Designing a minibinder against an IrrE N-terminal-like domain

The binder covers a largely hydrophobic, helical surface bordered by polar and charged loops. This surface belongs to an IrrE N-terminal-like domain-containing protein from Erysipelotrichaceae, and the 70-residue minibinder meets it mainly with its first two helices. Nothing here is measured in a laboratory: all structures and effects on binding are computed.

Target sequence: MRIPNKVIINAVPYKVNVRCDLRMGPDYASEIFEADQEINIRDYSGKDTMKVSFLHECIHGMLYSLGYVKHDEKMIDGLAHQLYAFIKDNPEIFKGETKK

Starting binder: MSKEVKKTIDKFYNLFAPQVPNTDDDEQLLSLAGTVMKTLLKKSGFSKKEQKEISDEVIKRLKKKLKAKN

The two are predicted to dock like this:
Amino acid sequence: MRIPNKVIINAVPYKVNVRCDLRMGPDYASEIFEADQEINIRDYSGKDTMKVSFLHECIHGMLYSLGYVKHDEKMIDGLAHQLYAFIKDNPEIFKGETKK
Amino acid sequence: MSKEVKKTIDKFYNLFAPQVPNTDDDEQLLSLAGTVMKTLLKKSGFSKKEQKEISDEVIKRLKKKLKAKN
């Protein structure tokens, strides 16, 4: 799995930036700004952590697109890790796939 | 129902089922599961009929697990 420079979440394109300086500061591994259609991933995290962080933000984008104002952070954290493992373990399901 | 469809149902169920004790909003989990499966299955080799079979069965199993949790 590779982190793309663009992801489409329920027909809405998000720009994906891998960068050293997040808008929310150094205490965050990633961030999403849904109204701006922007996802930023911290470039000095571990490579697997960056990929899990990307999926974490994609899940926030999905919930936003479904109209949820309140996002269940505990569920999102667990699912992001499980989804990363699922994608790595099942490449045959996603042959020729770009990131979601 | 093909062997590959059954196998994929099990894989998706096992992806979402661990989140059942972690969620306070059952509808949010179910809606999210539907959206994730739609996104991933769209890029699969499964037919639209097979995609619907997989999604419907996984949601059915998740609803049952949510109803049974305490």
């Amino acid at each position: 799995m590779r982190i793309p420079n663009k992801v489409i979440i329920n027909a809405v394109p998000y720009k994906v930036n891998v960068r050293c300086d997040l808008r929310m500061g150094p205490d965050y591994a990633s961030e999403i700004f849904e109204a701006d259609q922007e996802i930023n991933i911290r470039d000095y995290s571990g490579k697997d952590t960056m990929k899990v962080s990307f999926l974490h933000e994609c899940i926030h984008g999905m919930l936003y697109s479904l109209g949820y104002v309140k996002h269940d952070e505990k569920m999102i954290d667990g699912l992001a890790h499980q989804l990363y493992a699922f994608i790595k373990d099942n490449p045959e399901i996603f042959k020729g796939e770009t990131k979601k | 129902m093909s062997k590959e469809v059954k196998k994929t149902i099990d894989k998706f169920y096992n992806l979402f089922a661990p989140q059942v004790p972690n969620t306070d909003d059952d509808e949010q989990l179910l809606s999210l599961a539907g959206t994730v499966m739609k996104t991933l299955l769209k890029k699969s080799g499964f037919s639209k009929k097979e995609q619907k079979e997989i999604s419907d069965e996984v949601i059915k199993r998740l609803k049952k697990k949510l109803k049974a949790k305490n």

All mutations are in the binder, and each trial is made from the best design so far and compared with it.

1. Which is predicted to bind more tightly, the starting design or a variant with K11V and Q28F? K11 touches the target's F86, hydrogen-bonds to N90 and forms a salt bridge with E92. Q28 lies against the target's L63, Y68 and M75 and hydrogen-bonds to the backbone of K70 and D72. The starting design is predicted to win by far. The variant has no reliable modelled position on the target. Neither new side chain can hydrogen-bond, which may explain the loss.

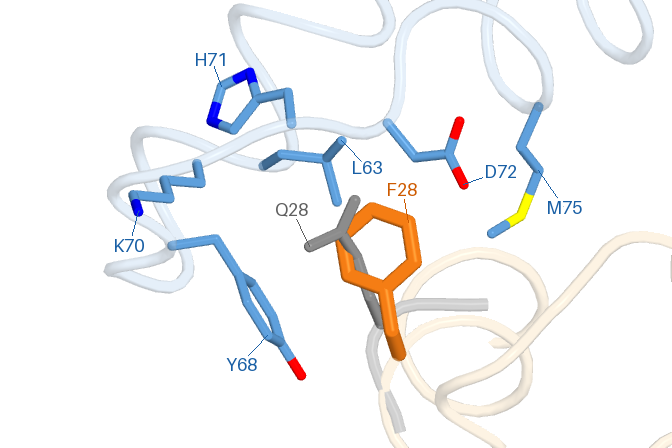
Q28F beside the target's L63, Y68, K70, D72 and M75, with the old side chain gray, the new one orange and target residues blue. These views use one predicted model apiece and draw its polar contacts as dashes; only those that persist from model to model count as bonds in the text.

2. Are P18R and S31A harmful or helpful? P18 has no steady target contact, while S31 touches and hydrogen-bonds to the target's Y68. Neither, the prediction suggests. R18 gains a hydrogen bond to the target's Q82, A31 still touches Y68 without bonding to it, and the binder's T23 loses its bond to the target's D72. These changes may cancel, or each may matter little.

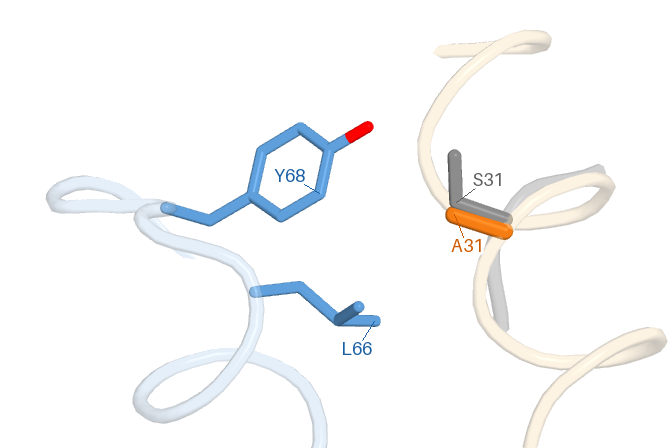
S31A near the target's L66 and Y68.

3. Do Q19M and N22K increase predicted affinity? In helix 1, Q19 rests on the target's G78 and L79, and N22 on K74. No, predicted affinity is about unchanged. M19 additionally reaches the target's M75, while K22 only grazes K74, perhaps because like charges repel.

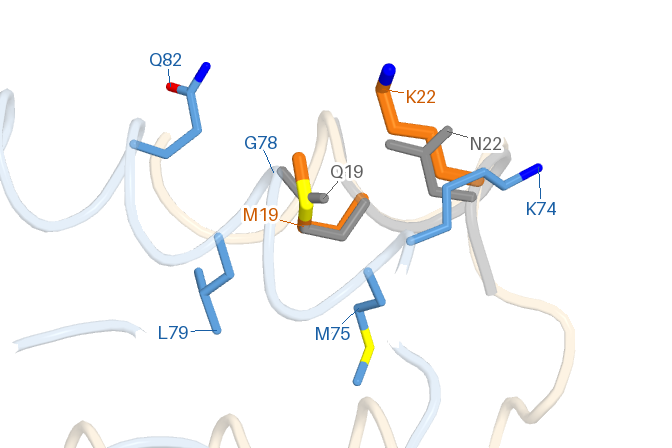
Q19M and N22K near the target's K74, M75, G78 and L79.

4. Does D26E help, hurt or make no difference? D26, in helix 2, has no steady target contact. The mutation is predicted to be neutral. E26 keeps the charge and also stays clear of the target. The binder's T39 loses contact with the target's K100, apparently at little cost.

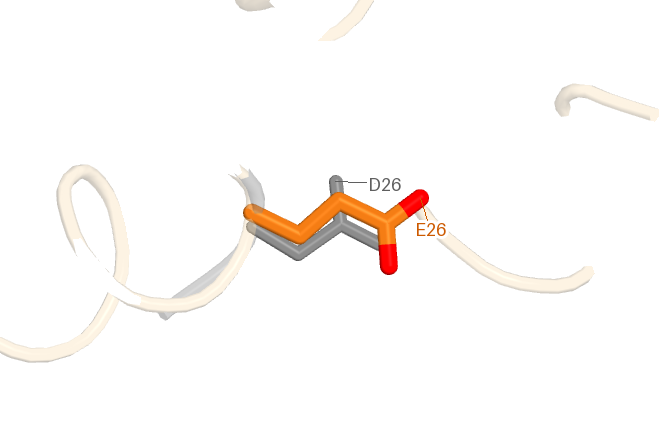
D26E, with no target residue close enough to be drawn.

5. What would you expect from S31A alone, given serine's hydrogen bond to the target's Y68? Expect roughly unchanged binding. A31 still rests against Y68, and the binder's T39 again leaves the target's K100. The serine hydroxyl seems dispensable.

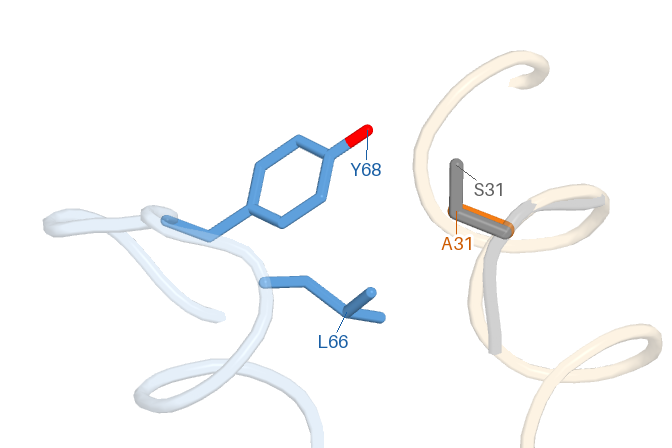
S31A beside the target's L66 and Y68.

6. Do T8M and M37L raise, lower or preserve predicted binding? Neither T8 in helix 1 nor M37 in helix 2 steadily touches the target. The mutations raise predicted binding, and both are carried forward. M8 reaches the target's I93, while L37 makes no steady contact. The gain comes although the binder's K11 loses its salt bridge to E92 and its V36 leaves M62. Methionine's longer, nonpolar side chain may extend the hydrophobic interface, but L37 could contribute through the binder's fold.

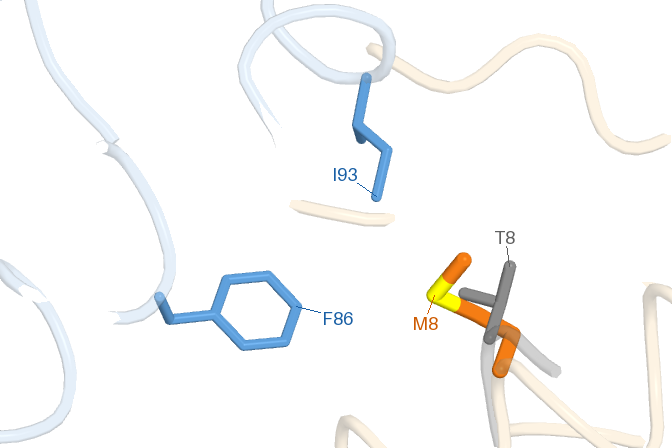
T8M near the target's F86 and I93.

7. Which is predicted to bind more tightly, the T35V variant or the best design so far? T35, in helix 2, sits against the target's M62. The two designs look equivalent in the prediction. V35 touches both M62 and L66 of the target, so a little more hydrophobic contact here seems to bring no net benefit.

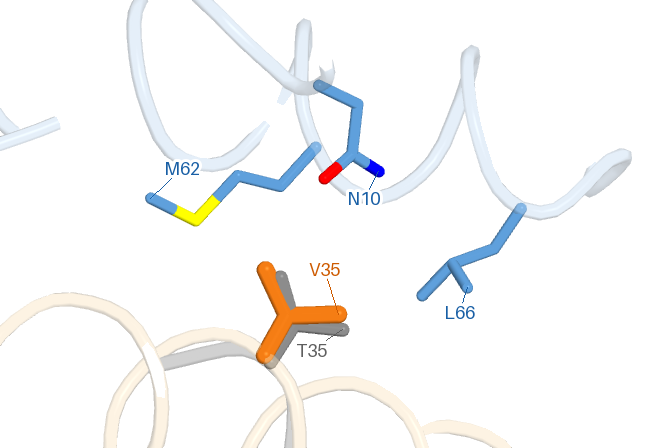
T35V near the target's N10, M62 and L66.

8. Is L29I harmful or helpful? L29, in helix 2, leans on the target's M75. Harmful, according to the prediction. I29 still touches M75, but the binder's Q19, which reaches it in the best design so far, no longer does. Isoleucine branches close to the backbone and may fit this helical position less well.

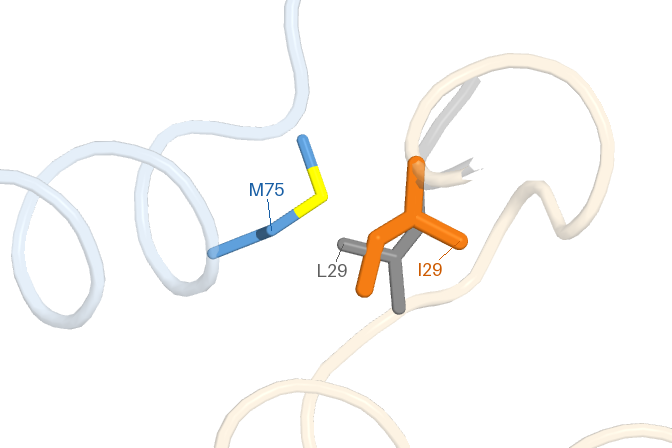
L29I beside the target's M75.

9. Does L40W increase predicted affinity? L40, in helix 2, touches the target's F94. No, it reduces predicted affinity. W40 spreads across the target's L83, F86, I87 and F94. Other contacts shift: the binder's P18 gains Q82 and its L32 gains M75, but its L15 leaves L79, and its Q19 and Q28 leave M75. The large ring may unsettle the fit of both helices.

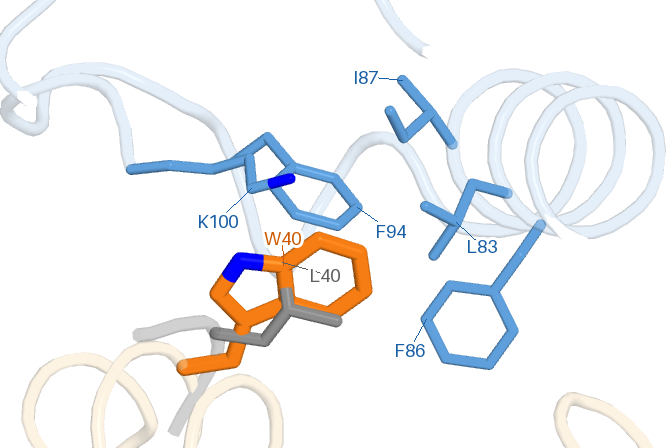
L40W among the target's L83, F86, I87 and F94.

10. Do L32F and T35Y help, hurt or make no difference? L32 nestles among the target's I59, M62, L63 and L79, and T35 touches M62. The mutations are predicted to hurt badly. F32 loses L63, while Y35 keeps M62 and hydrogen-bonds to the backbone of the target's N10. The binder's L29 gains L79, but its L15 and F16 both lose it. Two rings may crowd this patch, though neither can be blamed separately.

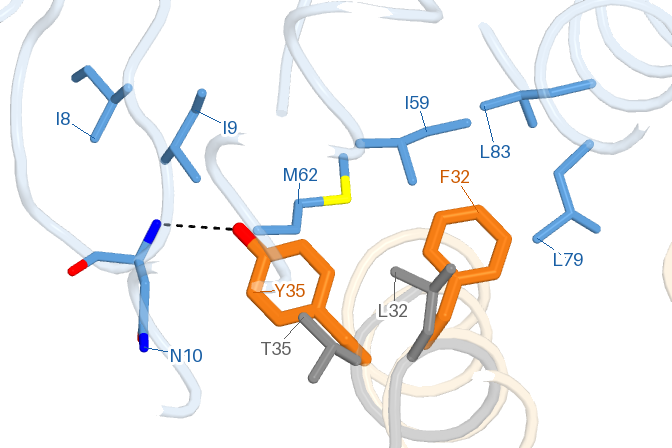
L32F and T35Y near the target's N10, I59, M62 and L79.

11. What would you expect from T35N, which replaces the same threonine lying against the target's M62? Stronger binding is expected, and this mutation is carried forward. N35 keeps M62 and hydrogen-bonds to the target's N10, while the binder's L32 gains contact with M75. A compact amide probably suits this spot because it supplies a bond that valine cannot, without tyrosine's bulk.

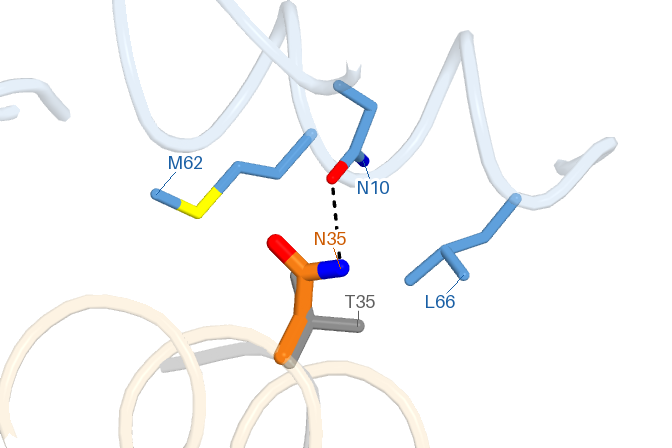
T35N near the target's N10, M62 and L66.

12. Does Q28M raise, lower or preserve predicted binding? Q28 touches the target's L63, Y68 and M75 and bonds to the backbone of K70 and D72. The mutation lowers predicted binding. M28 keeps the packing but loses both hydrogen bonds. The binder's T23 and D24 also lose their bonds to D72, and D24 sits near that like charge. The glutamine amide likely anchors the binder to this target loop.

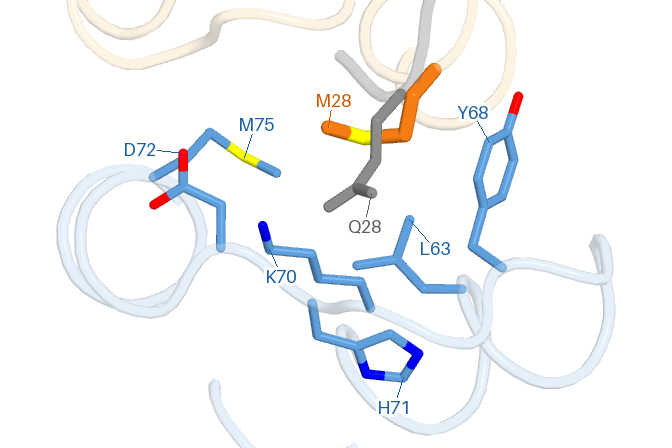
Q28M beside the target's L63, Y68, K70, D72 and M75.

13. Which is predicted to bind more tightly, a variant with K7E and Q28M or the best design so far? K7 has no steady target contact, and Q28 bonds to the target's loop backbone. The best design so far comes out ahead in the prediction. E7 stays clear of the target, while M28 loses the backbone bonds and the M75 contact. The missing amide is the likely cause, since Q28M also fares worse alone.

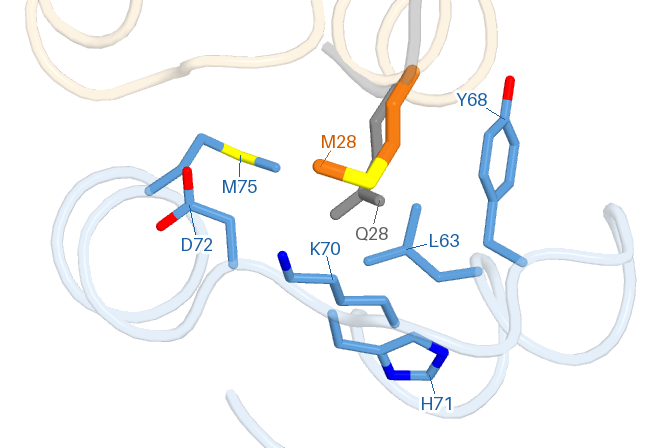
Q28M near the target's Y68, K70, D72 and M75.

14. Are S44T and L66F harmful or helpful? The binder's S44, in a loop, only brushes the target's I93, and its L66, in helix 3, has no steady target contact. Neither, in the model. T44 and F66 add essentially no contact, which probably explains why the mutations matter little.

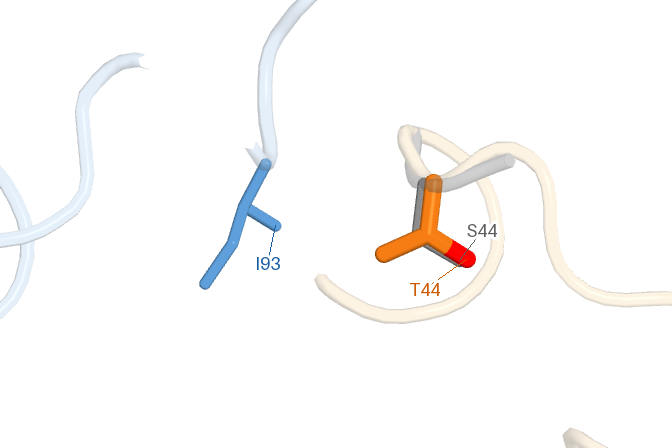
S44T near the target's I93.

15. Do K11M and Q28M increase predicted affinity? K11 touches and hydrogen-bonds to the target's N90, while Q28 bonds to the backbone of K70 and D72. No, predicted affinity falls sharply. M11 touches the target's F86 and N90, and M28 keeps its packing, but their hydrogen bonds are gone, as are those from the binder's T23 and D24 to D72. The drop exceeds that for Q28M alone, suggesting that K11's polar tip matters too.

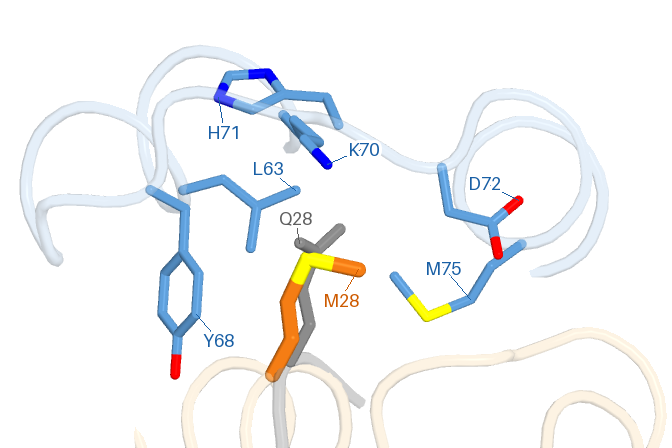
Q28M near the target's L63, Y68, K70 and D72.

16. Do N14G and L29Y help, hurt or make no difference? N14 has no steady target contact, and L29 touches the target's M75. Together the mutations are predicted to be neutral. G14 makes no steady contact and Y29 stays on M75, so a ring seems tolerable here. As with L29I, the binder's Q19 leaves M75, so that loss alone is unlikely to explain isoleucine's penalty.

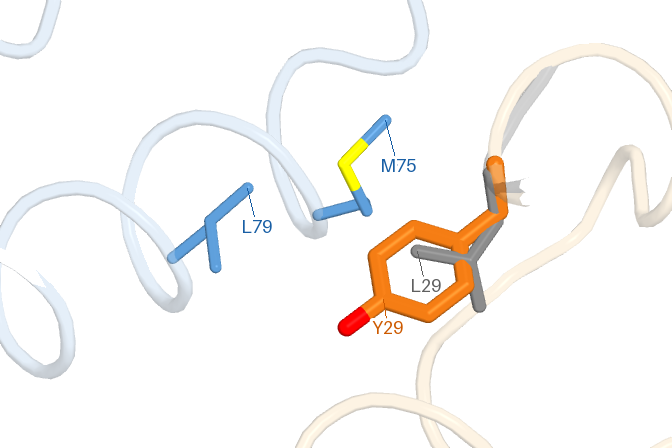
L29Y beside the target's M75 and L79.

The best design overall comes from trial 11 and carries T8M, T35N and M37L. It is predicted to bind better than the start, with a confidently modelled interface.

Final binder: MSKEVKKMIDKFYNLFAPQVPNTDDDEQLLSLAGNVLKTLLKKSGFSKKEQKEISDEVIKRLKKKLKAKN

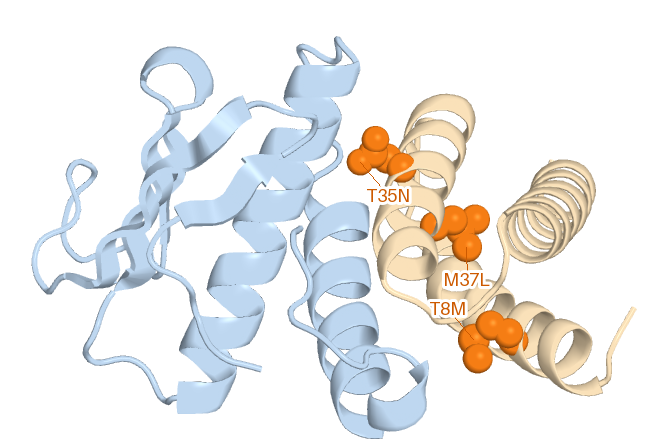
The final complex, with the target pale blue, the binder pale orange and side chains that differ from the start as orange spheres.

What does this target want from a binder? The predictions favor a hydrophobic center held by well-placed polar groups. The binder's F12, L15, F16, L29 and L32 cover the target's I59, M62, L63, M75, L79, L83 and F86. Leucine at 40 suits the target's F94, and methionine at 8, tested only alongside L37, reaches I93. Glutamine at 28 bonds to the target's loop backbone, asparagine at 35 to N10, and lysine at 11 to N90.

The predictions argue against nonpolar replacements at 28, especially together with one at 11, and against isoleucine at 29, tryptophan at 40 and paired aromatic rings at 32 and 35. Extra contacts seem to help only when the rest of the modelled interface can accommodate them.